Editing a nanobody against a HindI-like C-terminal domain

The target was a bacterial protein domain from Bacillota, resembling the C-terminal domain of the endonuclease subunit of the type I restriction enzyme HindI. The site lay across several helices and a short loop.

Target sequence: MLNGSIDKYNKRTIETSKVIEELIQMAKEMSEAVQREEDLGLSRDEIAFYDALADHETAKEVLGDDTLKAIAHELTVAIKNNMSVDWSVRESARAKMRVTVRRLLKKYGYPPDLQKMAMDKIVQQAELMASTL

Starting nanobody: EVQLVESGGGVVQPGGSLRLSCVASRITFSGNIVAWYRQTPGNQRDWLATIGKLGKTFYADSVKGRFTVSRDNAKNTVYLQMNSLRPEDTALYYCRDKDNDYWGQGTLVTVSS

A model of the two together, with the target as the first chain:
């Protein structure tokens, strides 16, 4: 009885401690995310596109932070408008999204040698955004 | 169902002031990022001001020092105080909930003699 109860108690205590640690980490990540939104003045969706655009230091150096934020803002509006139109035709929506993204990157002078990589990341983020709806 | 309703627009003389309001129904503004935009005919909507979830404010250079965004969570309302208005401020003014991507219908501001 005593040894079996001690082992069971210890296992439950360890599992409870792991759950508590996980909850603390989640709360910390949530707090950091809200603070980042506040610091940048960007929504969560806009930050996702901003991060994709700013992934390479060269883009930030050439365009500056304000331009990257403007691109992220326009991308978010454009992609959300297209997403709400036709989710049942994923391939068509994806192709239209790529055209829109390419046009915006060219409009703002995003470095041509980085455009393909940025496009891939932006499309990936847009698909993640769609899957969480 | 969800509606953002702008109000407070009107005709005002140069140098005058207006306070715009954006009231949300069916959603709670508290804890959301809200922004103001304006649009003139034939042009894209221009961003003016943003108020963050924790109350930090951001302004476009064109309105910095003249416009102030604020919120009253008890009234589920966001305000845009516009001072020292100029003829070029004439536009249709929109609020936007950036977290849920809702737009209002706009309120017209005309600045003329």
């Amino acid at each position: 009885m005593l040894n079996g109860s001690i082992d069971k108690y210890n296992k439950r205590t360890i599992e409870t401690s792991k759950v508590i640690e996980e909850l603390i980490q989640m709360a910390k990540e949530m707090s950091e995310a809200v603070q980042r939104e506040e610091d940048l003045g960007l929504s969560r969706d806009e930050i996702a596109f901003y991060d994709a655009l700013a992934d390479h230091e060269t883009a930030k150096e050439v365009l500056g932070d304000d331009t990257l934020k403007a691109i992220a803002h326009e991308l978010t509006v454009a992609i959300k408008n297209n997403m709400s139109v036709d989710w049942s035709v994923r391939e068509s929506a994806r192709a239209k999204m790529r055209v829109t993204v390419r046009r915006l990157l060219k409009k703002y002078g995003y470095p041509p040698d980085l455009q393909k990589m940025a496009m891939d990341k932006i499309v990936q983020q847009a698909e993640l955004m769609a899957s969480t709806l | 169902e969800v509606q953002l309703v702008e109000s407070g627009g009107g005709v005002v003389q140069p140098g005058g002031s207006l306070r715009l309001s954006c009231v949300a129904s069916r959603i709670t503004f508290s804890g959301n990022i809200v922004a103001w935009y304006r649009q003139t005919p034939g042009n894209q909507r221009d961003w003016l001001a943003t108020i963050g979830k924790l109350g930090k404010t951001f302004y476009a250079d064109s309105v910095k020092g003249r416009f102030t965004v604020s919120r009253d969570n008890a009234k589920n309302t966001v305000y845009l105080q516009m001072n020292s208005l100029r003829p070029e401020d004439t536009a249709l003014y929109y609020c936007r909930d950036k977290d849920n991507d809702y737009w209002g219908q706009g309120t017209l501001v005309t600045v003329s003699s």

On the target, an acidic stretch from Glu37 to Glu46 included the Gly41–Ser43 loop, and a helix beside it presented His73, Val77 and Lys80. Residues were numbered sequentially along each chain, without an antibody numbering scheme. All structures and binding effects were model predictions, and experiments might show otherwise. Each variant was made from and compared with the parent sequence, the best design up to that point.

With p.Leu54Arg, in the binder's CDR2 loop, predicted affinity rose. Leucine had rested against target Val34 and Glu38. Arginine gave up Val34 but kept the Glu38 contact and its backbone hydrogen bond. A positive charge probably suited this acidic surface, although it formed no salt bridge. Elsewhere, binder Asp46 paired with target Lys107, and binder Ile33 lost its contacts. The edit was carried forward.

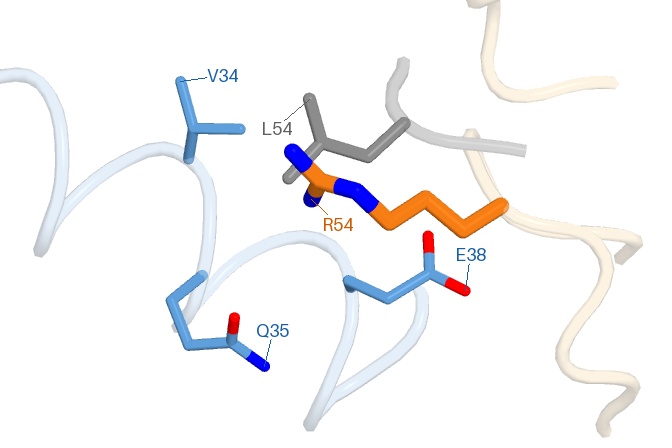
The p.Leu54Arg edit near target Val34, Gln35 and Glu38, with the old side chain gray, the new one orange and target residues blue. The close-ups each come from a single predicted structure, whose polar contacts are dashed; the text goes by what most predictions agree on, which may be fewer bonds.

The next variant, p.Phe58Tyr in CDR2, was predicted to bind far worse and could not be reliably placed on the target. Phenylalanine had lain against target Asp39, Leu40 and Gly41. Tyrosine adds only a hydroxyl, which may have lacked room or a hydrogen-bonding partner there. Phe58 stayed.

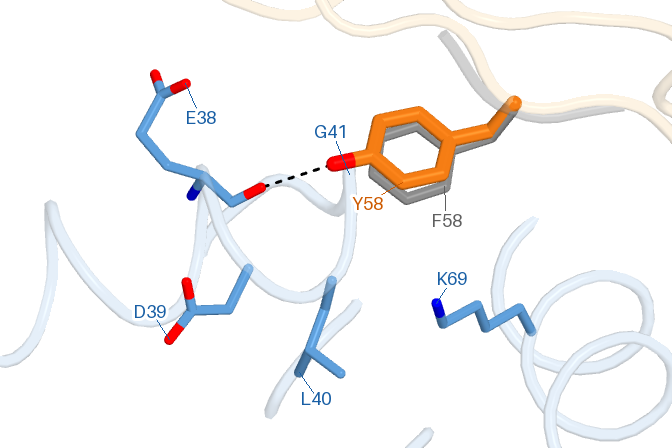
The p.Phe58Tyr edit beside target Asp39, Leu40, Gly41 and Lys69.

For p.Thr50Val, also in CDR2, the modelled interaction got stronger. Threonine had touched target Gly41, whereas valine reached both Gly41 and His73. The two side chains have similar shapes, so replacing a hydroxyl with a methyl probably suited an enclosed spot. Binder Ile33 regained target Ser43 and binder Trp47 met target Glu74, while binder Lys98 lost a hydrogen bond to the Gly41 backbone. Val50 joined the parent sequence.

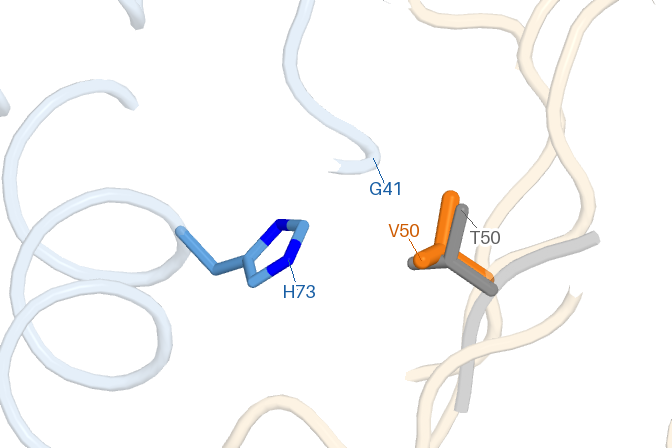
The p.Thr50Val edit with target Gly41 and His73.

The predicted effect of p.Gly52Trp was strongly negative, and the binding position became uncertain. This CDR2 glycine had only grazed target Glu38. Tryptophan's large double ring probably could not fit so close to the end of the target helix, and the edit was dropped.

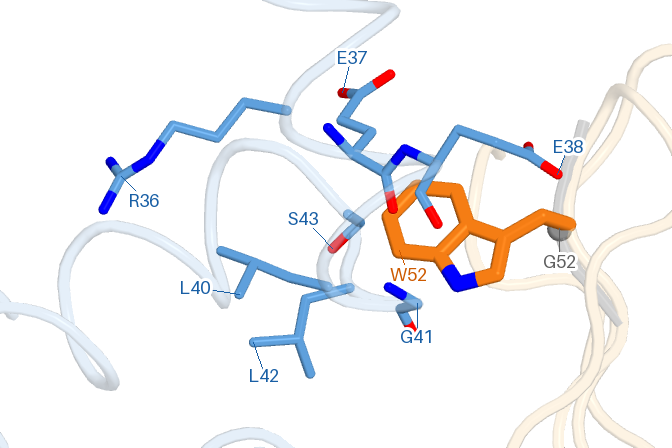
The p.Gly52Trp edit, superimposed on the parent's pose, near target Glu37, Glu38 and Gly41.

Predicted affinity fell sharply with p.Arg54Asp, leaving no dependable model of the complex. In the parent sequence, Arg54 had hydrogen-bonded to target Gln35 as well as contacting Glu38. Neutral leucine and positive arginine had both been accommodated, which suggested that a negative charge beside Glu38 was the difficulty. Arg54 was retained.

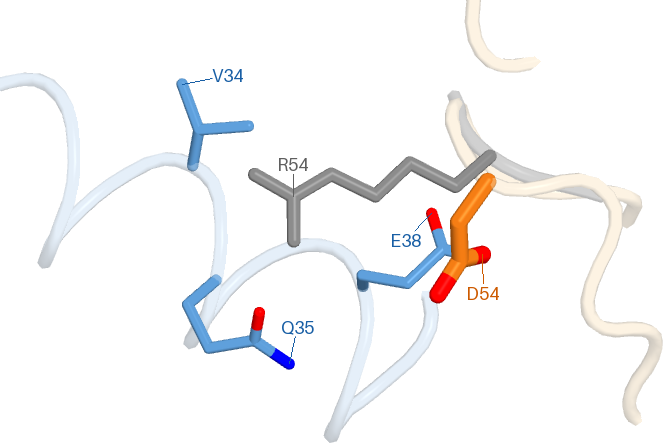
The p.Arg54Asp edit, superimposed on the parent's pose, with target Val34, Gln35 and Glu38.

In CDR1, p.Ile33Arg made the modelled interaction much weaker, with no trustworthy binding orientation. Isoleucine had fitted against target Glu37 and Ser43. Although the neighbourhood was acidic, a long, charged side chain may have been unable to replace that compact nonpolar contact. The edit was discarded.

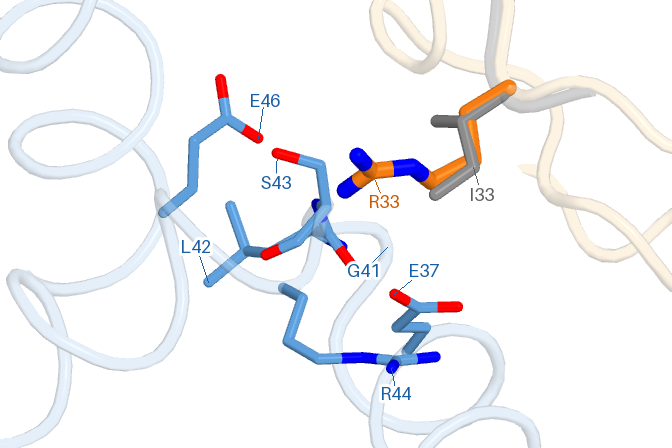
The p.Ile33Arg edit, superimposed on the parent's pose, near target Glu37, Ser43, Arg44 and Glu46.

The p.Ile33Val variant was predicted to bind much worse, and its placement was likewise doubtful. Valine keeps isoleucine's branched, nonpolar character but is one carbon smaller, perhaps too short to reach both target Glu37 and Ser43. Together, the two substitutions suggested a need for a closely matched shape. Ile33 remained.

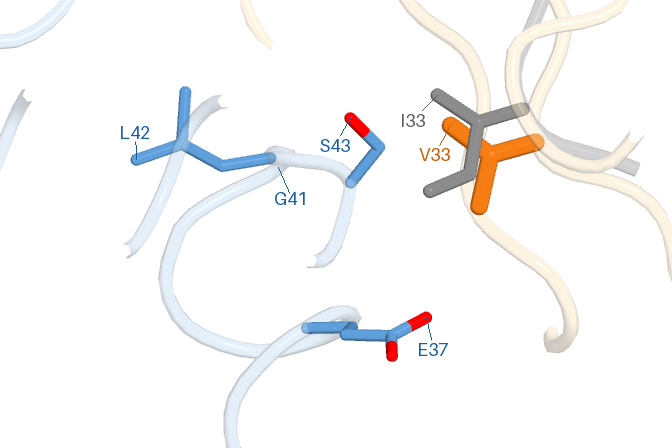
The p.Ile33Val edit with target Glu37, Gly41, Leu42 and Ser43.

With p.Gly52Ser, the predicted effect was positive. Where glycine had merely brushed target Glu38, serine sat against it and formed a hydrogen bond. Binder Gly55 and Lys56 lost their backbone hydrogen bonds to the same glutamate, so the loop had exchanged one way of holding it for another. A small hydroxyl-bearing side chain apparently fitted where tryptophan had not. Ser52 was adopted.

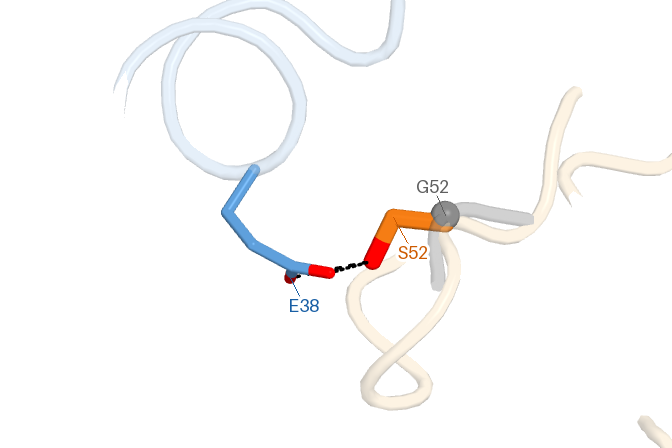
The p.Gly52Ser edit beside target Glu38.

The modelled interaction got far weaker with p.Ser52Asp, and no convincing complex emerged. Serine's hydroxyl could donate a hydrogen bond to target Glu38. Aspartate normally cannot, and its negative charge would be expected to repel the glutamate. The parent sequence kept Ser52.

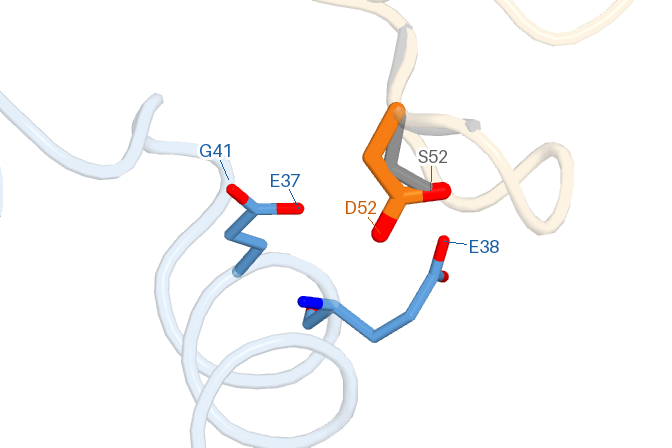
The p.Ser52Asp edit, superimposed on the parent's pose, with target Glu37, Glu38 and Gly41.

In CDR3, p.Lys98Ser raised predicted affinity. Lysine had formed a salt bridge with target Glu46 and a hydrogen bond with His73, whereas serine made only faint contact with Ser43 and Glu46. Binder Arg96 gained a contact with target Val77, but binder Tyr37 lost its hydrogen bond to the His73 backbone. These contacts did not readily explain the gain, though removing a long side chain may have eased crowding. Ser98 was carried forward.

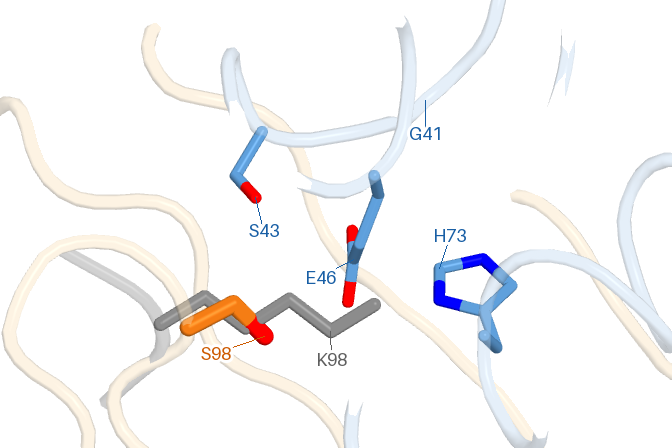
The p.Lys98Ser edit with target Gly41, Ser43, Glu46 and His73.

Predicted affinity dropped steeply for p.Lys53Asn, and the nanobody's position became unreliable. This CDR2 lysine had made a salt bridge with target Glu37 and a backbone hydrogen bond with Glu38. Asparagine, shorter and neutral, could not supply the charge pair, which probably accounted for the loss. Lys53 stayed.

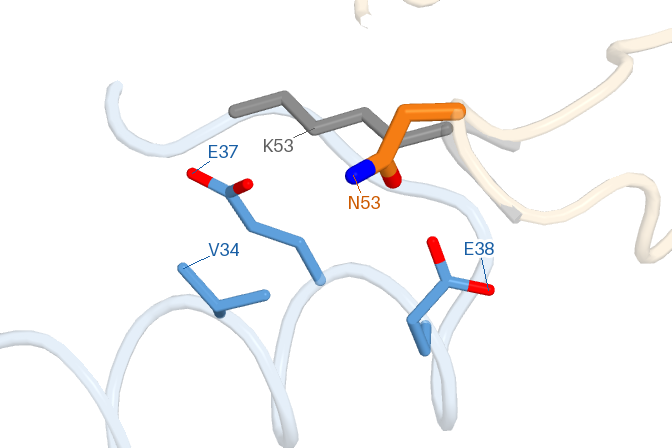
The p.Lys53Asn edit, superimposed on the parent's pose, near target Val34, Glu37 and Glu38.

The p.Val50Pro variant had a large negative predicted effect and no well-defined binding mode. Valine had contacted target Gly41 and His73. Proline is also nonpolar, but it restricts the backbone and lacks an amide hydrogen, so it may have distorted the strand leading into CDR2. It was not kept.

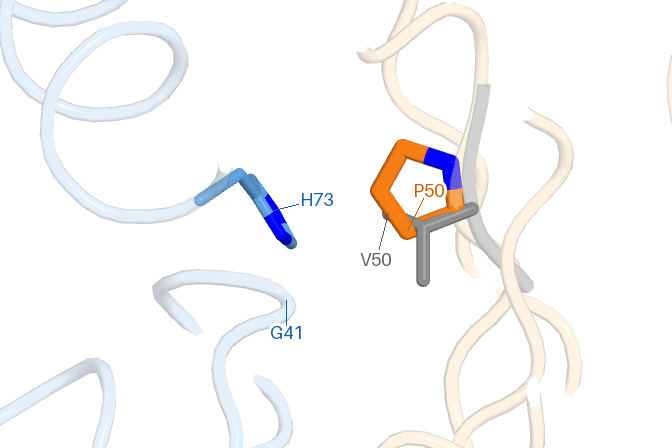
The p.Val50Pro edit with target Gly41 and His73.

Reversing a CDR3 charge with p.Asp101Lys gave a variant predicted to bind far worse, with its placement in doubt. Aspartate had lain near the like charge of target Asp45, but had also formed a salt bridge with target Lys80. Lysine would turn that attraction into repulsion, which apparently outweighed any relief near Asp45. Asp101 was retained.

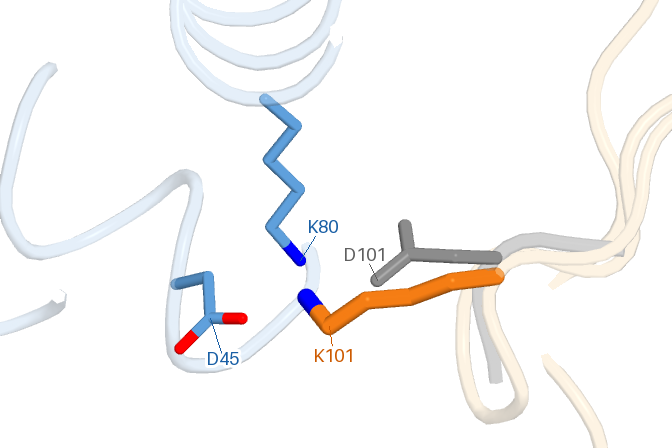
The p.Asp101Lys edit, superimposed on the parent's pose, with target Asp45 and Lys80.

Predicted affinity was essentially unchanged by p.Thr28Ser in CDR1. Neither side chain made a consistent contact with the target, so removing a methyl group probably had little to disturb. The parent sequence kept Thr28.

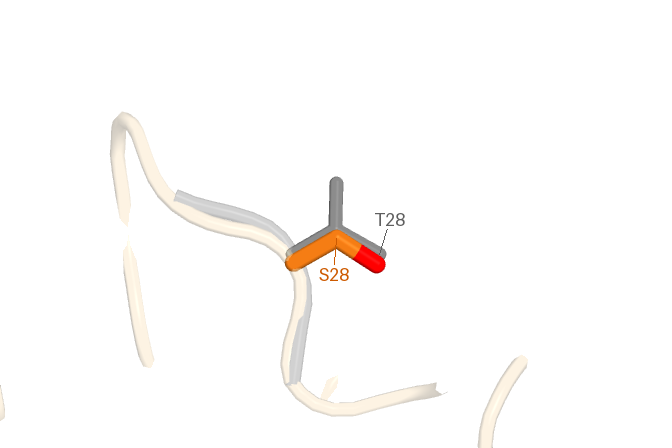
The p.Thr28Ser edit, with no target residue close enough to be drawn.

With p.Lys56Tyr in CDR2, the modelled interaction weakened greatly, and the arrangement of the complex became uncertain. Lysine had only skimmed target Glu38 and Asp39, so lost contacts hardly explained the size of the effect. Its charge may have attracted these acidic residues at a distance, or the aromatic ring may have fitted poorly. Lys56 remained.

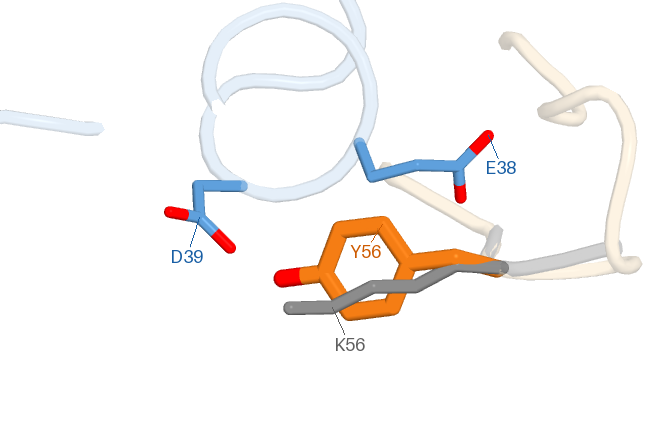
The p.Lys56Tyr edit, superimposed on the parent's pose, near target Glu38 and Asp39.

The p.Ser98Gly variant was predicted to bind worse. Serine had lightly touched target Ser43 and Glu46, and glycine retained only the faint Ser43 contact, although binder Tyr37 recovered its hydrogen bond to the target His73 backbone. Glycine may have left a gap or made CDR3 too flexible. Serine, which had outperformed both a longer and a smaller residue, was kept.

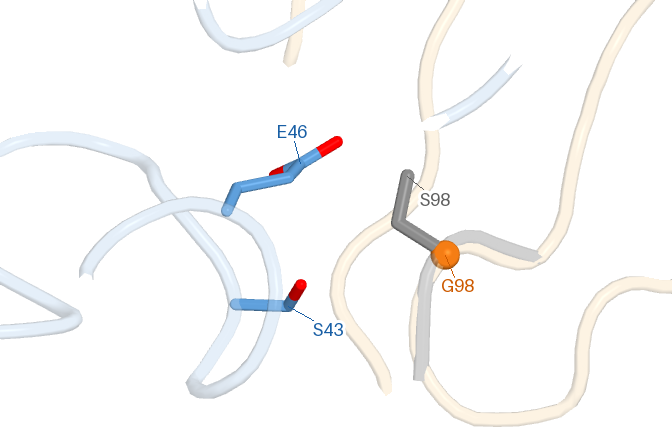
The p.Ser98Gly edit with target Ser43 and Glu46.

The best design overall carried p.Thr50Val/p.Gly52Ser/p.Leu54Arg/p.Lys98Ser. It was predicted to bind far better than the starting nanobody, with a confidently modelled interface.

Final nanobody: EVQLVESGGGVVQPGGSLRLSCVASRITFSGNIVAWYRQTPGNQRDWLAVISKRGKTFYADSVKGRFTVSRDNAKNTVYLQMNSLRPEDTALYYCRDSDNDYWGQGTLVTVSS

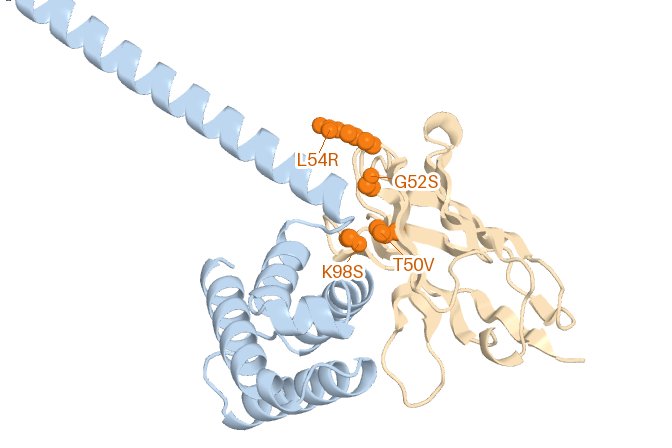
The whole final complex, with the target pale blue, the binder pale orange and side chains that differ from the start shown as orange spheres.

The predictions favored a binder whose CDR2 complemented the target's acidic Glu37–Asp39 stretch: lysine at 53 for the salt bridge, a small hydrogen-bond donor at 52, and positive side chains at 54 and 56. Around the target's Gly41–Ser43 loop, they favored closely fitting nonpolar residues, namely binder Ile33, Val50 and Phe58. In CDR3, they preferred serine at 98 and an acidic residue at 101 facing target Lys80. Binder Arg96 paired with target Glu46, and framework residues Tyr37, Trp47 and Trp103 covered the helix bearing target His73 and Val77, although none of these binder positions was varied.

The changes to avoid, according to the predictions, were negative charge at binder positions 52 and 54, bulk at 52, loss of the lysine at 53 or 56, proline at 50, glycine at 98 and positive charge at 101. At the nonpolar contacts, even removing one carbon from Ile33 or adding a hydroxyl to Phe58 carried a large predicted cost.